# A nanobody against a bacterial ABM domain-containing protein

The starting design was a 124-residue nanobody set against a bacterial ABM domain-containing protein.

Target sequence: MAQVAFHNSYKLKKGVSTAEFVRVVEQLNREYISKQRGYLSFELLVDGETWADITKFETKEDAETFARCGTPNAFAQKFYSFINLNSCTSHLYTIEKTFQ

Starting nanobody: QVQLQESGGGLVQAGGSLRLSCTTSGRTFDLVFISWFRQAPGEEREFVGAILLSSGETYYADSVKGRFTISRDNAKNTFYLQMNSLKTEDTAVYYCAAKLSYYAFRRREFYNYWGQGTQVTVSS

Predicted starting complex, target first:
């Protein structure tokens, strides 16, 4: 079965602390995301005002379960309080090939 | 389990208005979004708008922004889609949907619960 990458892209709300946002993302990963079935890795990316996160999973089913299931309210709520949700887009990619 | 029931669909002339309702019941405590989708004949079900239950913030597809408004009545466990300035291309079956997580809230495939749909027909 092919591994998958769940990609989310967004901008932060005006005036929020970037350093605090990164700490909140770290907490969300440590306490929740990294414990999910099939979890492989998590990367937080930034280019100017555009942020992204990429979570890799062993299978498409694992990623779909993650996207459908509830997250811990406190960590997810805090994370999303930084996000301009109007700017948010999401894609679930099949990792077709990895080149070393 | 969560049950969703839409109502308020019907026939309306272009330029007119219509309000759809979505009544929720069951284990609703963990819901994150209530959203509206629509499906025209031969088309994929598409995102119309969502309300984030924790804050009341609303989000809309570009095609309906400024014309459609989502609201809620907590006393009746009911959510509304107010549709103004209707166009013939708004003709579709409208679905209420509920989601347990924040991720990909515009993507129909990640919604947990769906209503049966209500037909909206906009005549010229």
């Amino acid at each position: 079965m092919a591994q998958v990458a769940f990609h989310n892209s967004y901008k932060l709300k005006k005036g929020v602390s970037t350093a605090e946002f990164v700490r909140v993302v770290e907490q969300l990963n440590r306490e929740y995301i990294s414990k999910q079935r099939g979890y492989l890795s998590f990367e937080l990316l930034v280019d100017g005002e555009t942020w992204a996160d990429i979570t890799k999973f062993e299978t498409k089913e694992d990623a779909e379960t993650f996207a459908r299931c509830g997250t811990p309210n406190a960590f997810a709520q805090k994370f999303y309080s930084f996000i301009n949700l109007n700017s948010c887009t999401s894609h679930l990619y099949t990792i077709e090939k990895t080149f070393q | 389990q969560v049950q969703l029931q839409e109502s308020g669909g019907g026939l309306v002339q272009a330029g007119g208005s219509l309000r759809l309702s979505c009544t929720t019941s069951g284990r609703t405590f963990d819901l994150v979004f209530i959203s509206w989708f629509r499906q025209a004949p031969g088309e994929e079900r598409e995102f119309v708008g969502a309300i984030l239950l924790s804050s009341g913030e609303t989000y809309y597809a570009d095609s309906v922004k400024g014309r459609f408004t989502i609201s809620r009545d907590n006393a009746k466990n009911t959510f509304y889609l107010q549709m103004n300035s209707l166009k013939t291309e708004d003709t579709a079956v409208y679905y209420c949907a509920a989601k347990l997580s924040y991720y990909a809230f515009r993507r129909r495939e990640f919604y947990n619960y769906w209503g049966q749909g209500t037909q909206v027909t906009v005549s010229s």

All structures and binding changes described here were computed, not measured. Numbering runs sequentially along each chain rather than following an antibody scheme.

The nanobody engaged mainly through its third binding loop, CDR3. Its Tyr102, Tyr103, Ala104, Phe105 and Phe110 covered a largely hydrophobic target surface including Phe6, Phe66, Ala67, Tyr80 and Leu85. Binder Lys99, Ser101, Arg106, Arg107 and Asn112 hydrogen-bonded to the target's backbone, while Tyr59 in CDR2 rested on target Leu85 and Asn86. Each round mutated the best design so far, called the template.

## CDR3 and the target's helices

In round 1, Phe105 to Trp made the binder superior to the template in predicted binding. Both rings lay against target Leu85, and the larger indole may have covered it more fully. Although binder Arg106 lost its hydrogen bond to that leucine's backbone, this variant became the template.

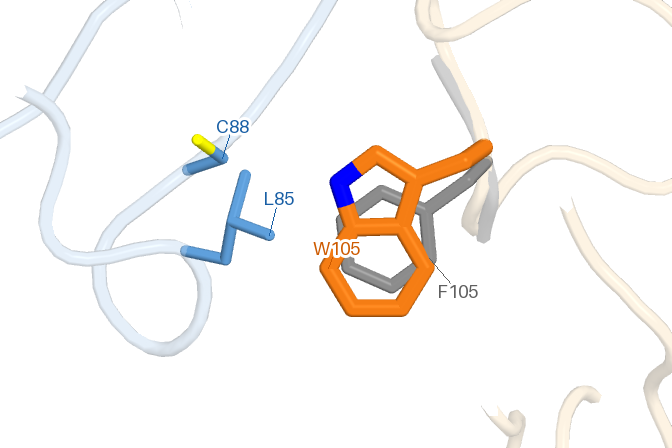
Phe105 to Trp beside target Leu85 and Cys88, with the old side chain gray, the new one orange and target residues blue. In every panel, a dashed line is a polar contact in that particular model; the discussion ignores those that don't recur across predictions.

In round 2, Tyr103 to Ala yielded a binder predicted to match the template, which stayed in place. The tyrosine had touched target Phe6, Phe66, Ala67 and Tyr80, whereas alanine reached only Phe6. Binder Ser101 gained a hydrogen bond to the backbone of target Arg68. Either that compensated, or the ring contributed less than its contacts suggested.

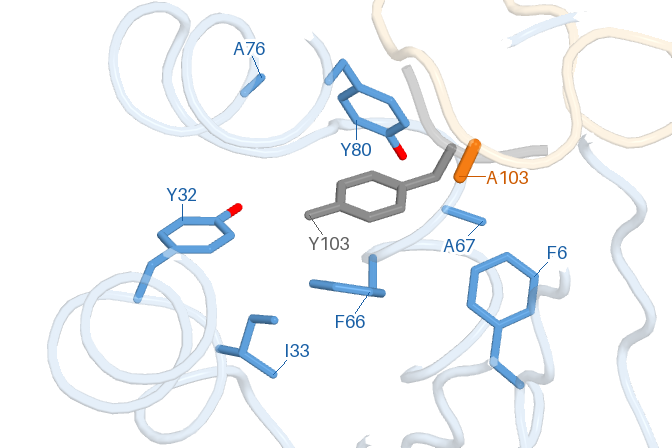
Tyr103 to Ala among target residues including Phe6, Phe66, Ala67 and Tyr80.

Leu100 to Val, in round 3, was expected to lower affinity and was dropped. The shorter, branched side chain met target Cys69 instead of Gly70, and binder Ala104 came away from target Phe6. Branching close to the backbone may have altered how the loop sat.

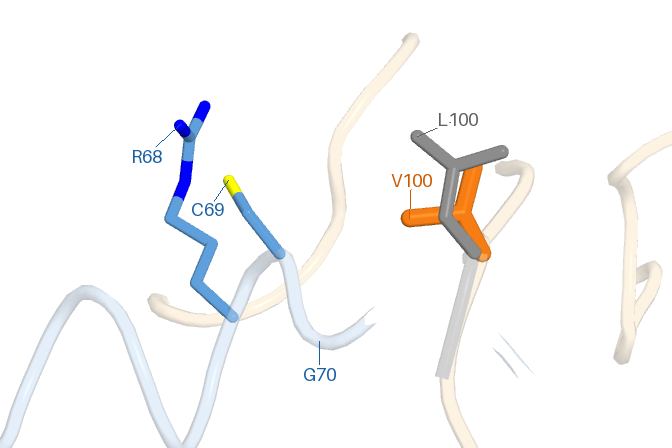
Leu100 to Val near target Arg68, Cys69 and Gly70.

In round 4, the Asn112 to Gln variant's predicted affinity fell sharply. Glutamine, the same amide on a longer stalk, kept the hydrogen bond to the backbone of target Arg68 and also leaned on that residue. Binder Leu100 left target Gly70, but the contacts did not explain so large a loss.

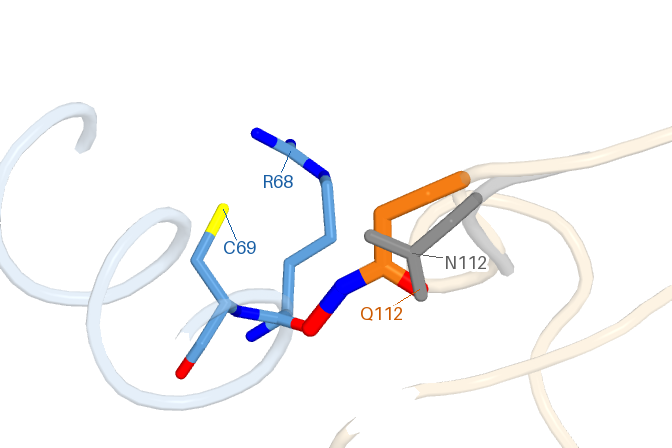
Asn112 to Gln beside target Arg68 and Cys69.

Round 5, Tyr102 to Ser, left the binder far inferior to the template in modelled binding. Tyrosine had spanned target Gln77 and Tyr80, while serine touched only Tyr80, and binder Tyr103 lost target Ala67. New contacts elsewhere apparently could not replace a broad ring lying against this helix.

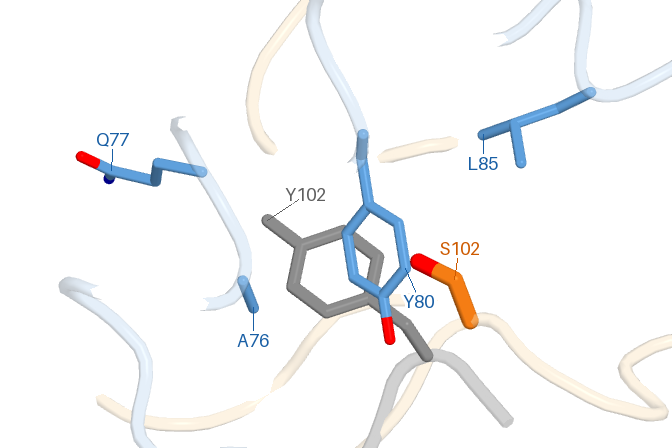
Tyr102 to Ser with target Ala76, Gln77, Tyr80 and Leu85.

## CDR2, the CDR3 tyrosines and the rim

In round 6, Tyr59 to Met yielded a predicted tighter binder. Methionine kept the contacts with target Leu85 and Asn86. Binder Leu52 and Glu57 also reached Leu85, and Glu57 formed a salt bridge with target Lys13, though CDR3 gave up contacts at target Arg68 and Gly70. A slimmer, flexible side chain may have let CDR2 settle closer. Met59 joined Trp105 in the template.

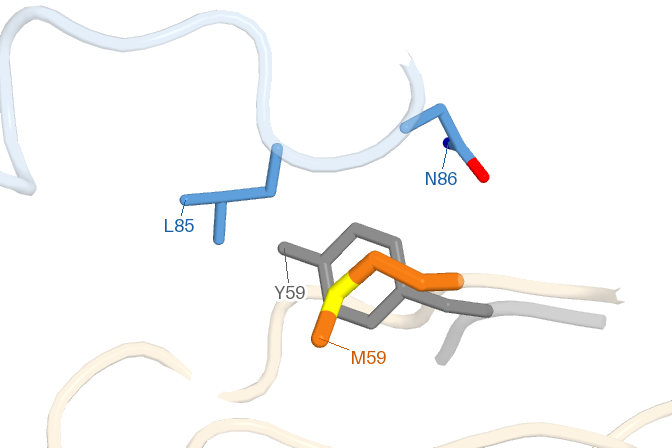
Tyr59 to Met against target Leu85 and Asn86.

Round 7 combined Tyr103 to Val with Tyr111 to Gln, which together were expected to lower affinity greatly. Of the target residues around position 103, valine retained only Ala67, and Gln111 lost the tyrosine's faint touch on target Arg68. The nanobody shifted, and CDR2 lost contacts with target Asn86. Neither mutation could be blamed alone.

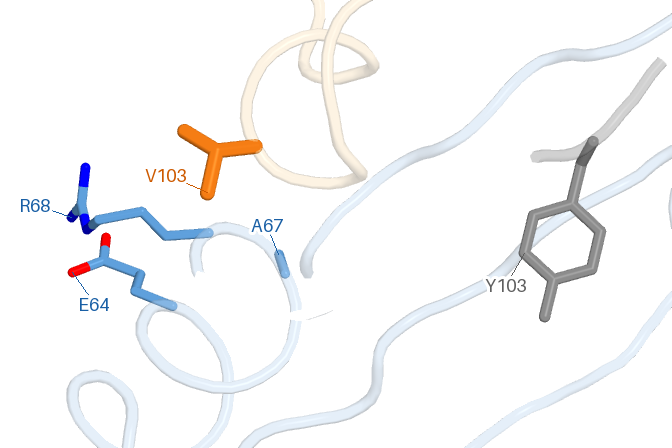
Tyr103 to Val near target Glu64, Ala67 and Arg68, with the old binder overlaid on the new pose.

With Asp30 to Ile and Ser54 to Leu in round 8, computed affinity was maintained. Position 30 in CDR1 lost its contact with target Pro72, while Leu54 rested on target Gln77, which serine had only grazed. These changes could have cancelled out or simply mattered little, and neither was kept.

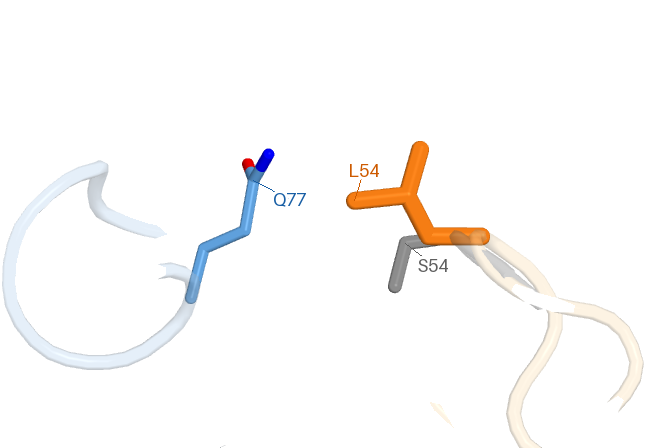
Ser54 to Leu beside target Gln77.

## Hydrogen bonds to the target's backbone

In round 9, Arg106 to Phe made predicted binding far poorer than the template's. Arginine had hydrogen-bonded to the backbone of target Asn86 and Cys88. Phenylalanine, whose ring cannot make such bonds, lay on target Thr89 and Ser90 instead, and binder Tyr103 lost target Ala67 and Tyr80. The arginine probably helped pin the loop in place.

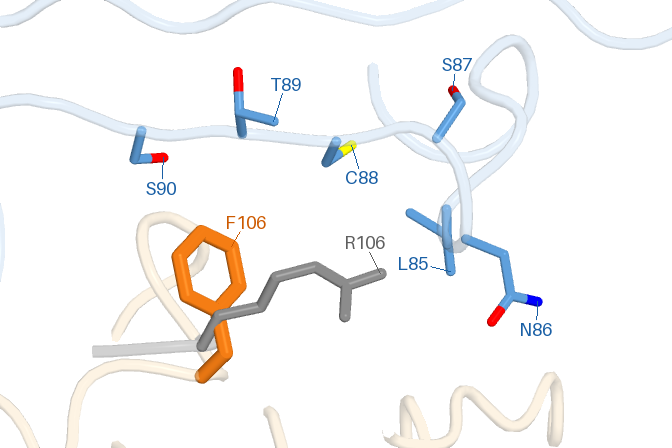
Arg106 to Phe along target Leu85 through Ser90.

Lys99 to Trp, in round 10, yielded a much looser binder in the prediction. A hydrogen bond to the backbone of target Ala67 gave way to packing against Ala67 and Arg68. Binder Arg106 and Arg107 also lost bonds to target Asn86 and Ser90, respectively, suggesting that the bulk disturbed distant parts of the loop.

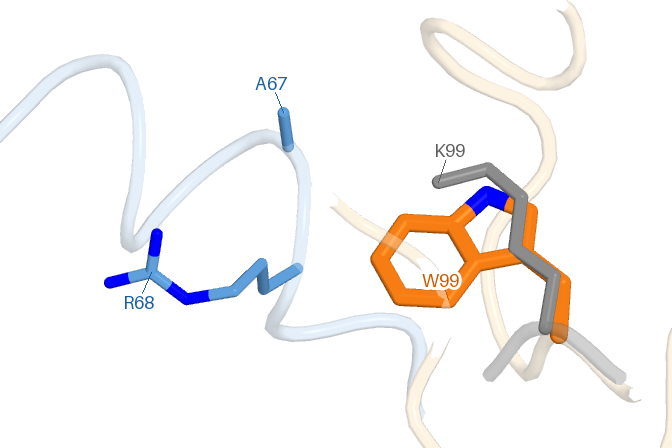
Lys99 to Trp beside target Ala67 and Arg68.

In round 11, Ser101 to Tyr was expected to reduce affinity steeply. The ring touched target Tyr32, Phe66, Ala67 and Gly70, but serine's hydrogen bond to the Ala67 backbone disappeared, as did binder Tyr103's contact with that alanine. Tyrosine presumably carried its hydroxyl too far out to do serine's job.

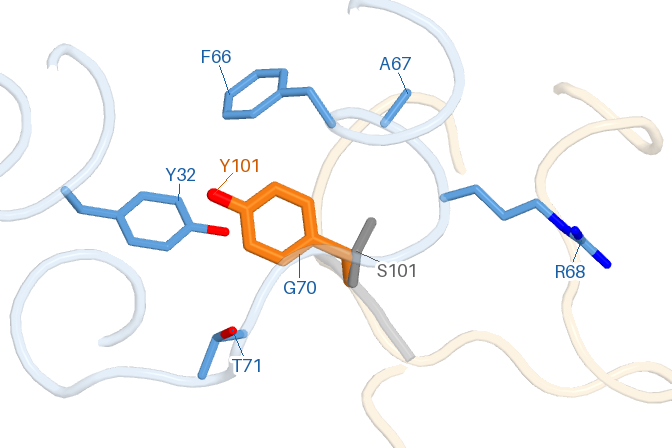
Ser101 to Tyr among target residues including Tyr32, Phe66, Ala67 and Gly70.

## CDR1 and the hydrophobic surface

In round 12, the Asp30 to Ile variant's predicted affinity held steady, and the template was retained. Isoleucine only brushed target Pro72, where aspartate had rested. That contact seemed dispensable, which implied that Leu54 had also made little difference in round 8.

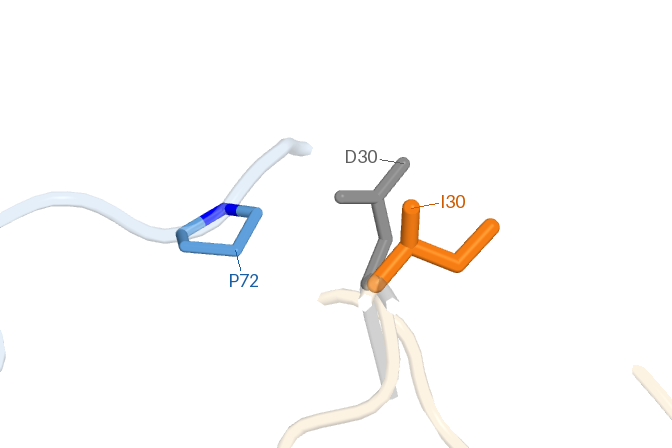
Asp30 to Ile beside target Pro72.

Round 13, Tyr102 to Pro, put the binder far below the template in modelled binding. Proline kept target Tyr80, with a backbone hydrogen bond to it, but lost Ala76 and Gln77. Binder Tyr103 also left target Ala67 and Tyr80. As with serine, the missing ring was a likely cause, perhaps compounded by proline's rigidity.

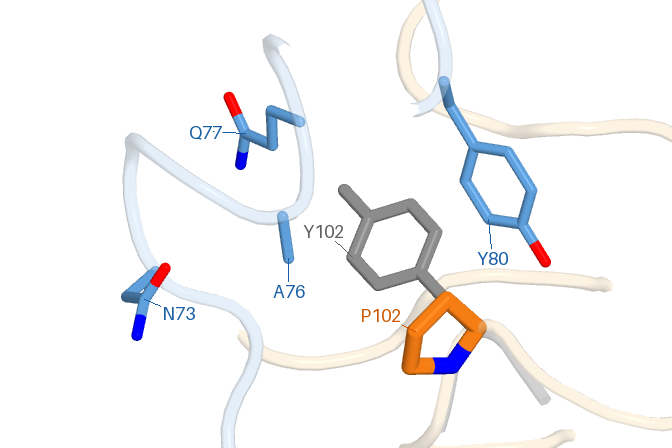
Tyr102 to Pro with target Asn73, Ala76, Gln77 and Tyr80.

In round 14, Met59 to Trp with Phe110 to Lys yielded a binder predicted to be much looser. Tryptophan still touched target Leu85 and Asn86, but lysine found no stable partner where phenylalanine had covered target Glu64, Ala67 and Arg68. The nanobody moved, and its Leu52 and Glu57 left target Leu85. Added bulk at 59, a charge replacing the ring at 110, or both could have been responsible.

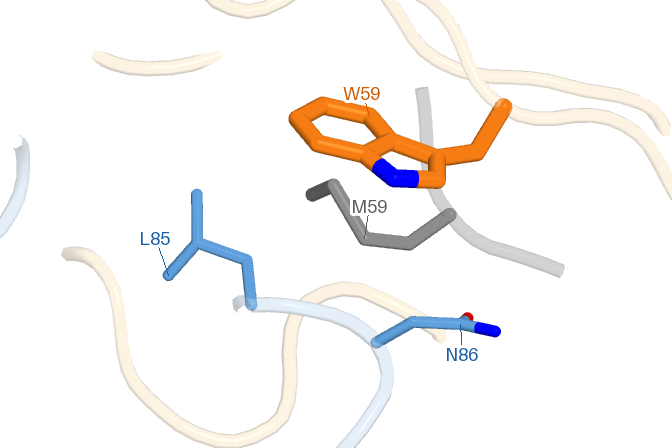
Met59 to Trp against target Leu85 and Asn86.

Round 15 combined Tyr103 to Val with Trp105 to Phe, which together were expected to raise affinity. Valine kept target Phe6, Phe66 and Ala67 but released Tyr80, while phenylalanine retained tryptophan's contacts with target Tyr80, Leu85 and Cys88. In CDR1, Val32 reached target Ala76, and Phe33 reached Tyr80 and Leu85, although binder Leu52 and Tyr102 lost some contact. The smaller pair may have made room for CDR1. Both mutations entered the template, and the contrast with rounds 1 and 7 suggested that their effects depended on the surrounding sequence.

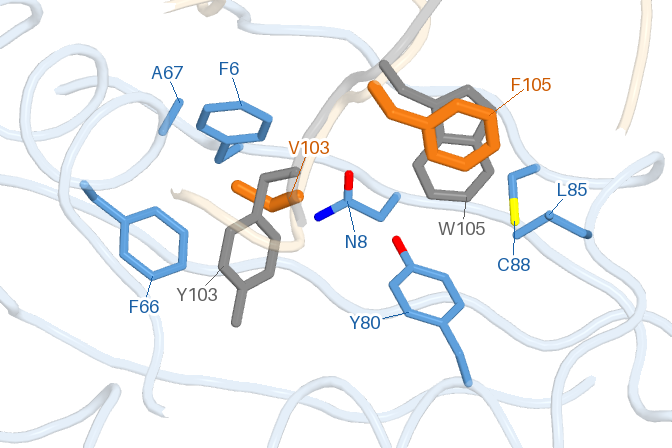
Tyr103 to Val and Trp105 to Phe with target Phe6, Asn8, Phe66, Ala67, Tyr80, Leu85 and Cys88.

With Ser54 to Ala and Val103 to Ala in round 16, computed affinity decreased. Position 54 still touched target Gln77, but Ala103 kept only target Phe6. Binder Ser101 lost its bond to the backbone of target Phe66, and binder Val32 left target Ala76. Alanine may have underfilled this arrangement, though it had been tolerated at 103 in round 2 and the mutation at 54 could have contributed.

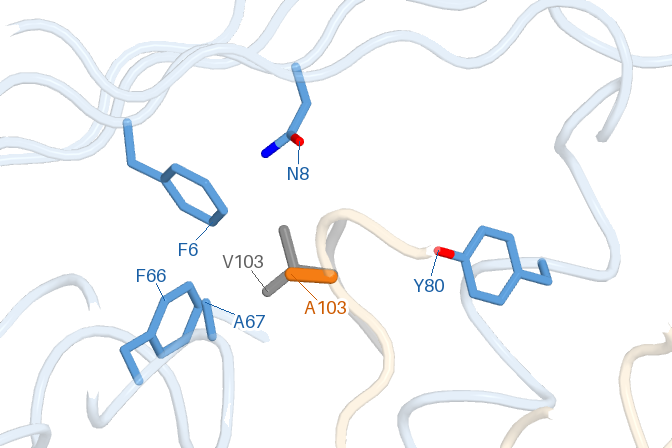
Val103 to Ala with target Phe6, Asn8, Phe66, Ala67 and Tyr80.

In round 17, Asp30 to Ser left predicted binding on par with the template and was not adopted. Both side chains merely skimmed target Asn73, consistent with a rim position where charge mattered little.

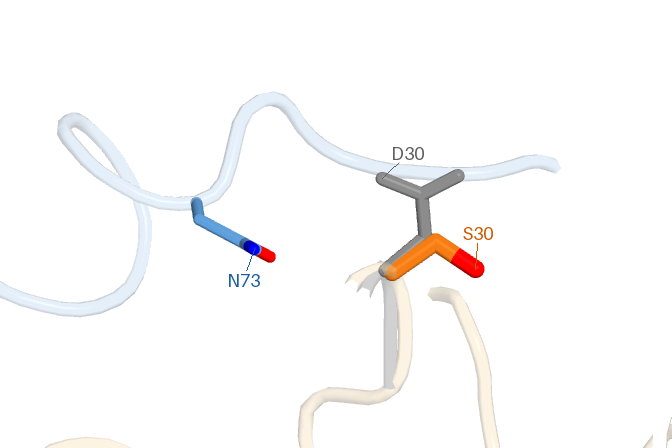
Asp30 to Ser near target Asn73.

In round 18, Phe29 to Ser with Phe105 to Leu yielded a binder predicted to equal the template, which was kept. Position 29 bonded to target Asn73 through its own backbone, which serine could do as well. Leucine held target Leu85 and Cys88 but lost Tyr80, and binder Val103 left target Phe6. A nonaromatic hydrophobic residue apparently sufficed at 105 in this pairing.

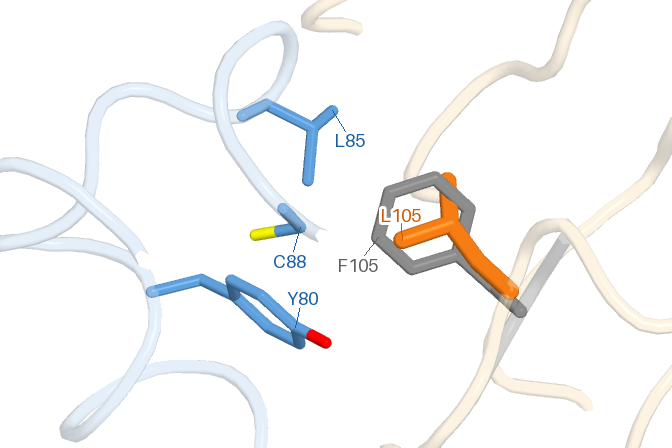
Phe105 to Leu with target Tyr80, Leu85 and Cys88.

## The whole interface

The best design came from round 15 and was predicted to bind far better than the start. It carried Tyr59 to Met and Tyr103 to Val, position 105 having returned to phenylalanine.

Final nanobody: QVQLQESGGGLVQAGGSLRLSCTTSGRTFDLVFISWFRQAPGEEREFVGAILLSSGETMYADSVKGRFTISRDNAKNTFYLQMNSLKTEDTAVYYCAAKLSYVAFRRREFYNYWGQGTQVTVSS

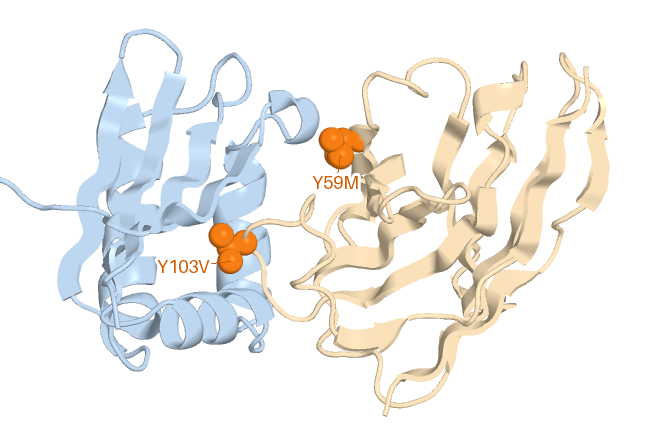
The final complex, with the target pale blue, the binder pale orange, and the binder's Met59 and Val103 side chains as orange spheres.

The predictions favored a binder with hydrophobic packing framed by hydrogen bonds to the target's backbone. Position 102 preferred its large aromatic tyrosine, which ended among target Leu28, Phe66, Thr71, Ala76, Phe79 and Tyr80. Compact Val103 paired well with Phe105, and Phe110 covered target Phe6, Glu64, Ala67 and Arg68. Flexible methionine suited position 59 over target Leu85 and Asn86, accompanied by the salt bridge from binder Glu57 to target Lys13.

They also favored keeping the binder's hydrogen-bonding side chains: Lys99, Ser101 and Asn112 for the target backbone from Phe66 to Arg68, and Arg106 for that of Asn86 and Cys88. Binder position 30 was permissive. The changes to avoid, by these predictions, were trading those polar anchors for large rings, lengthening Asn112, swapping Leu100 for valine, removing the ring at 102, and the paired mutations that put polar residues at 110 or 111 and shifted the nanobody.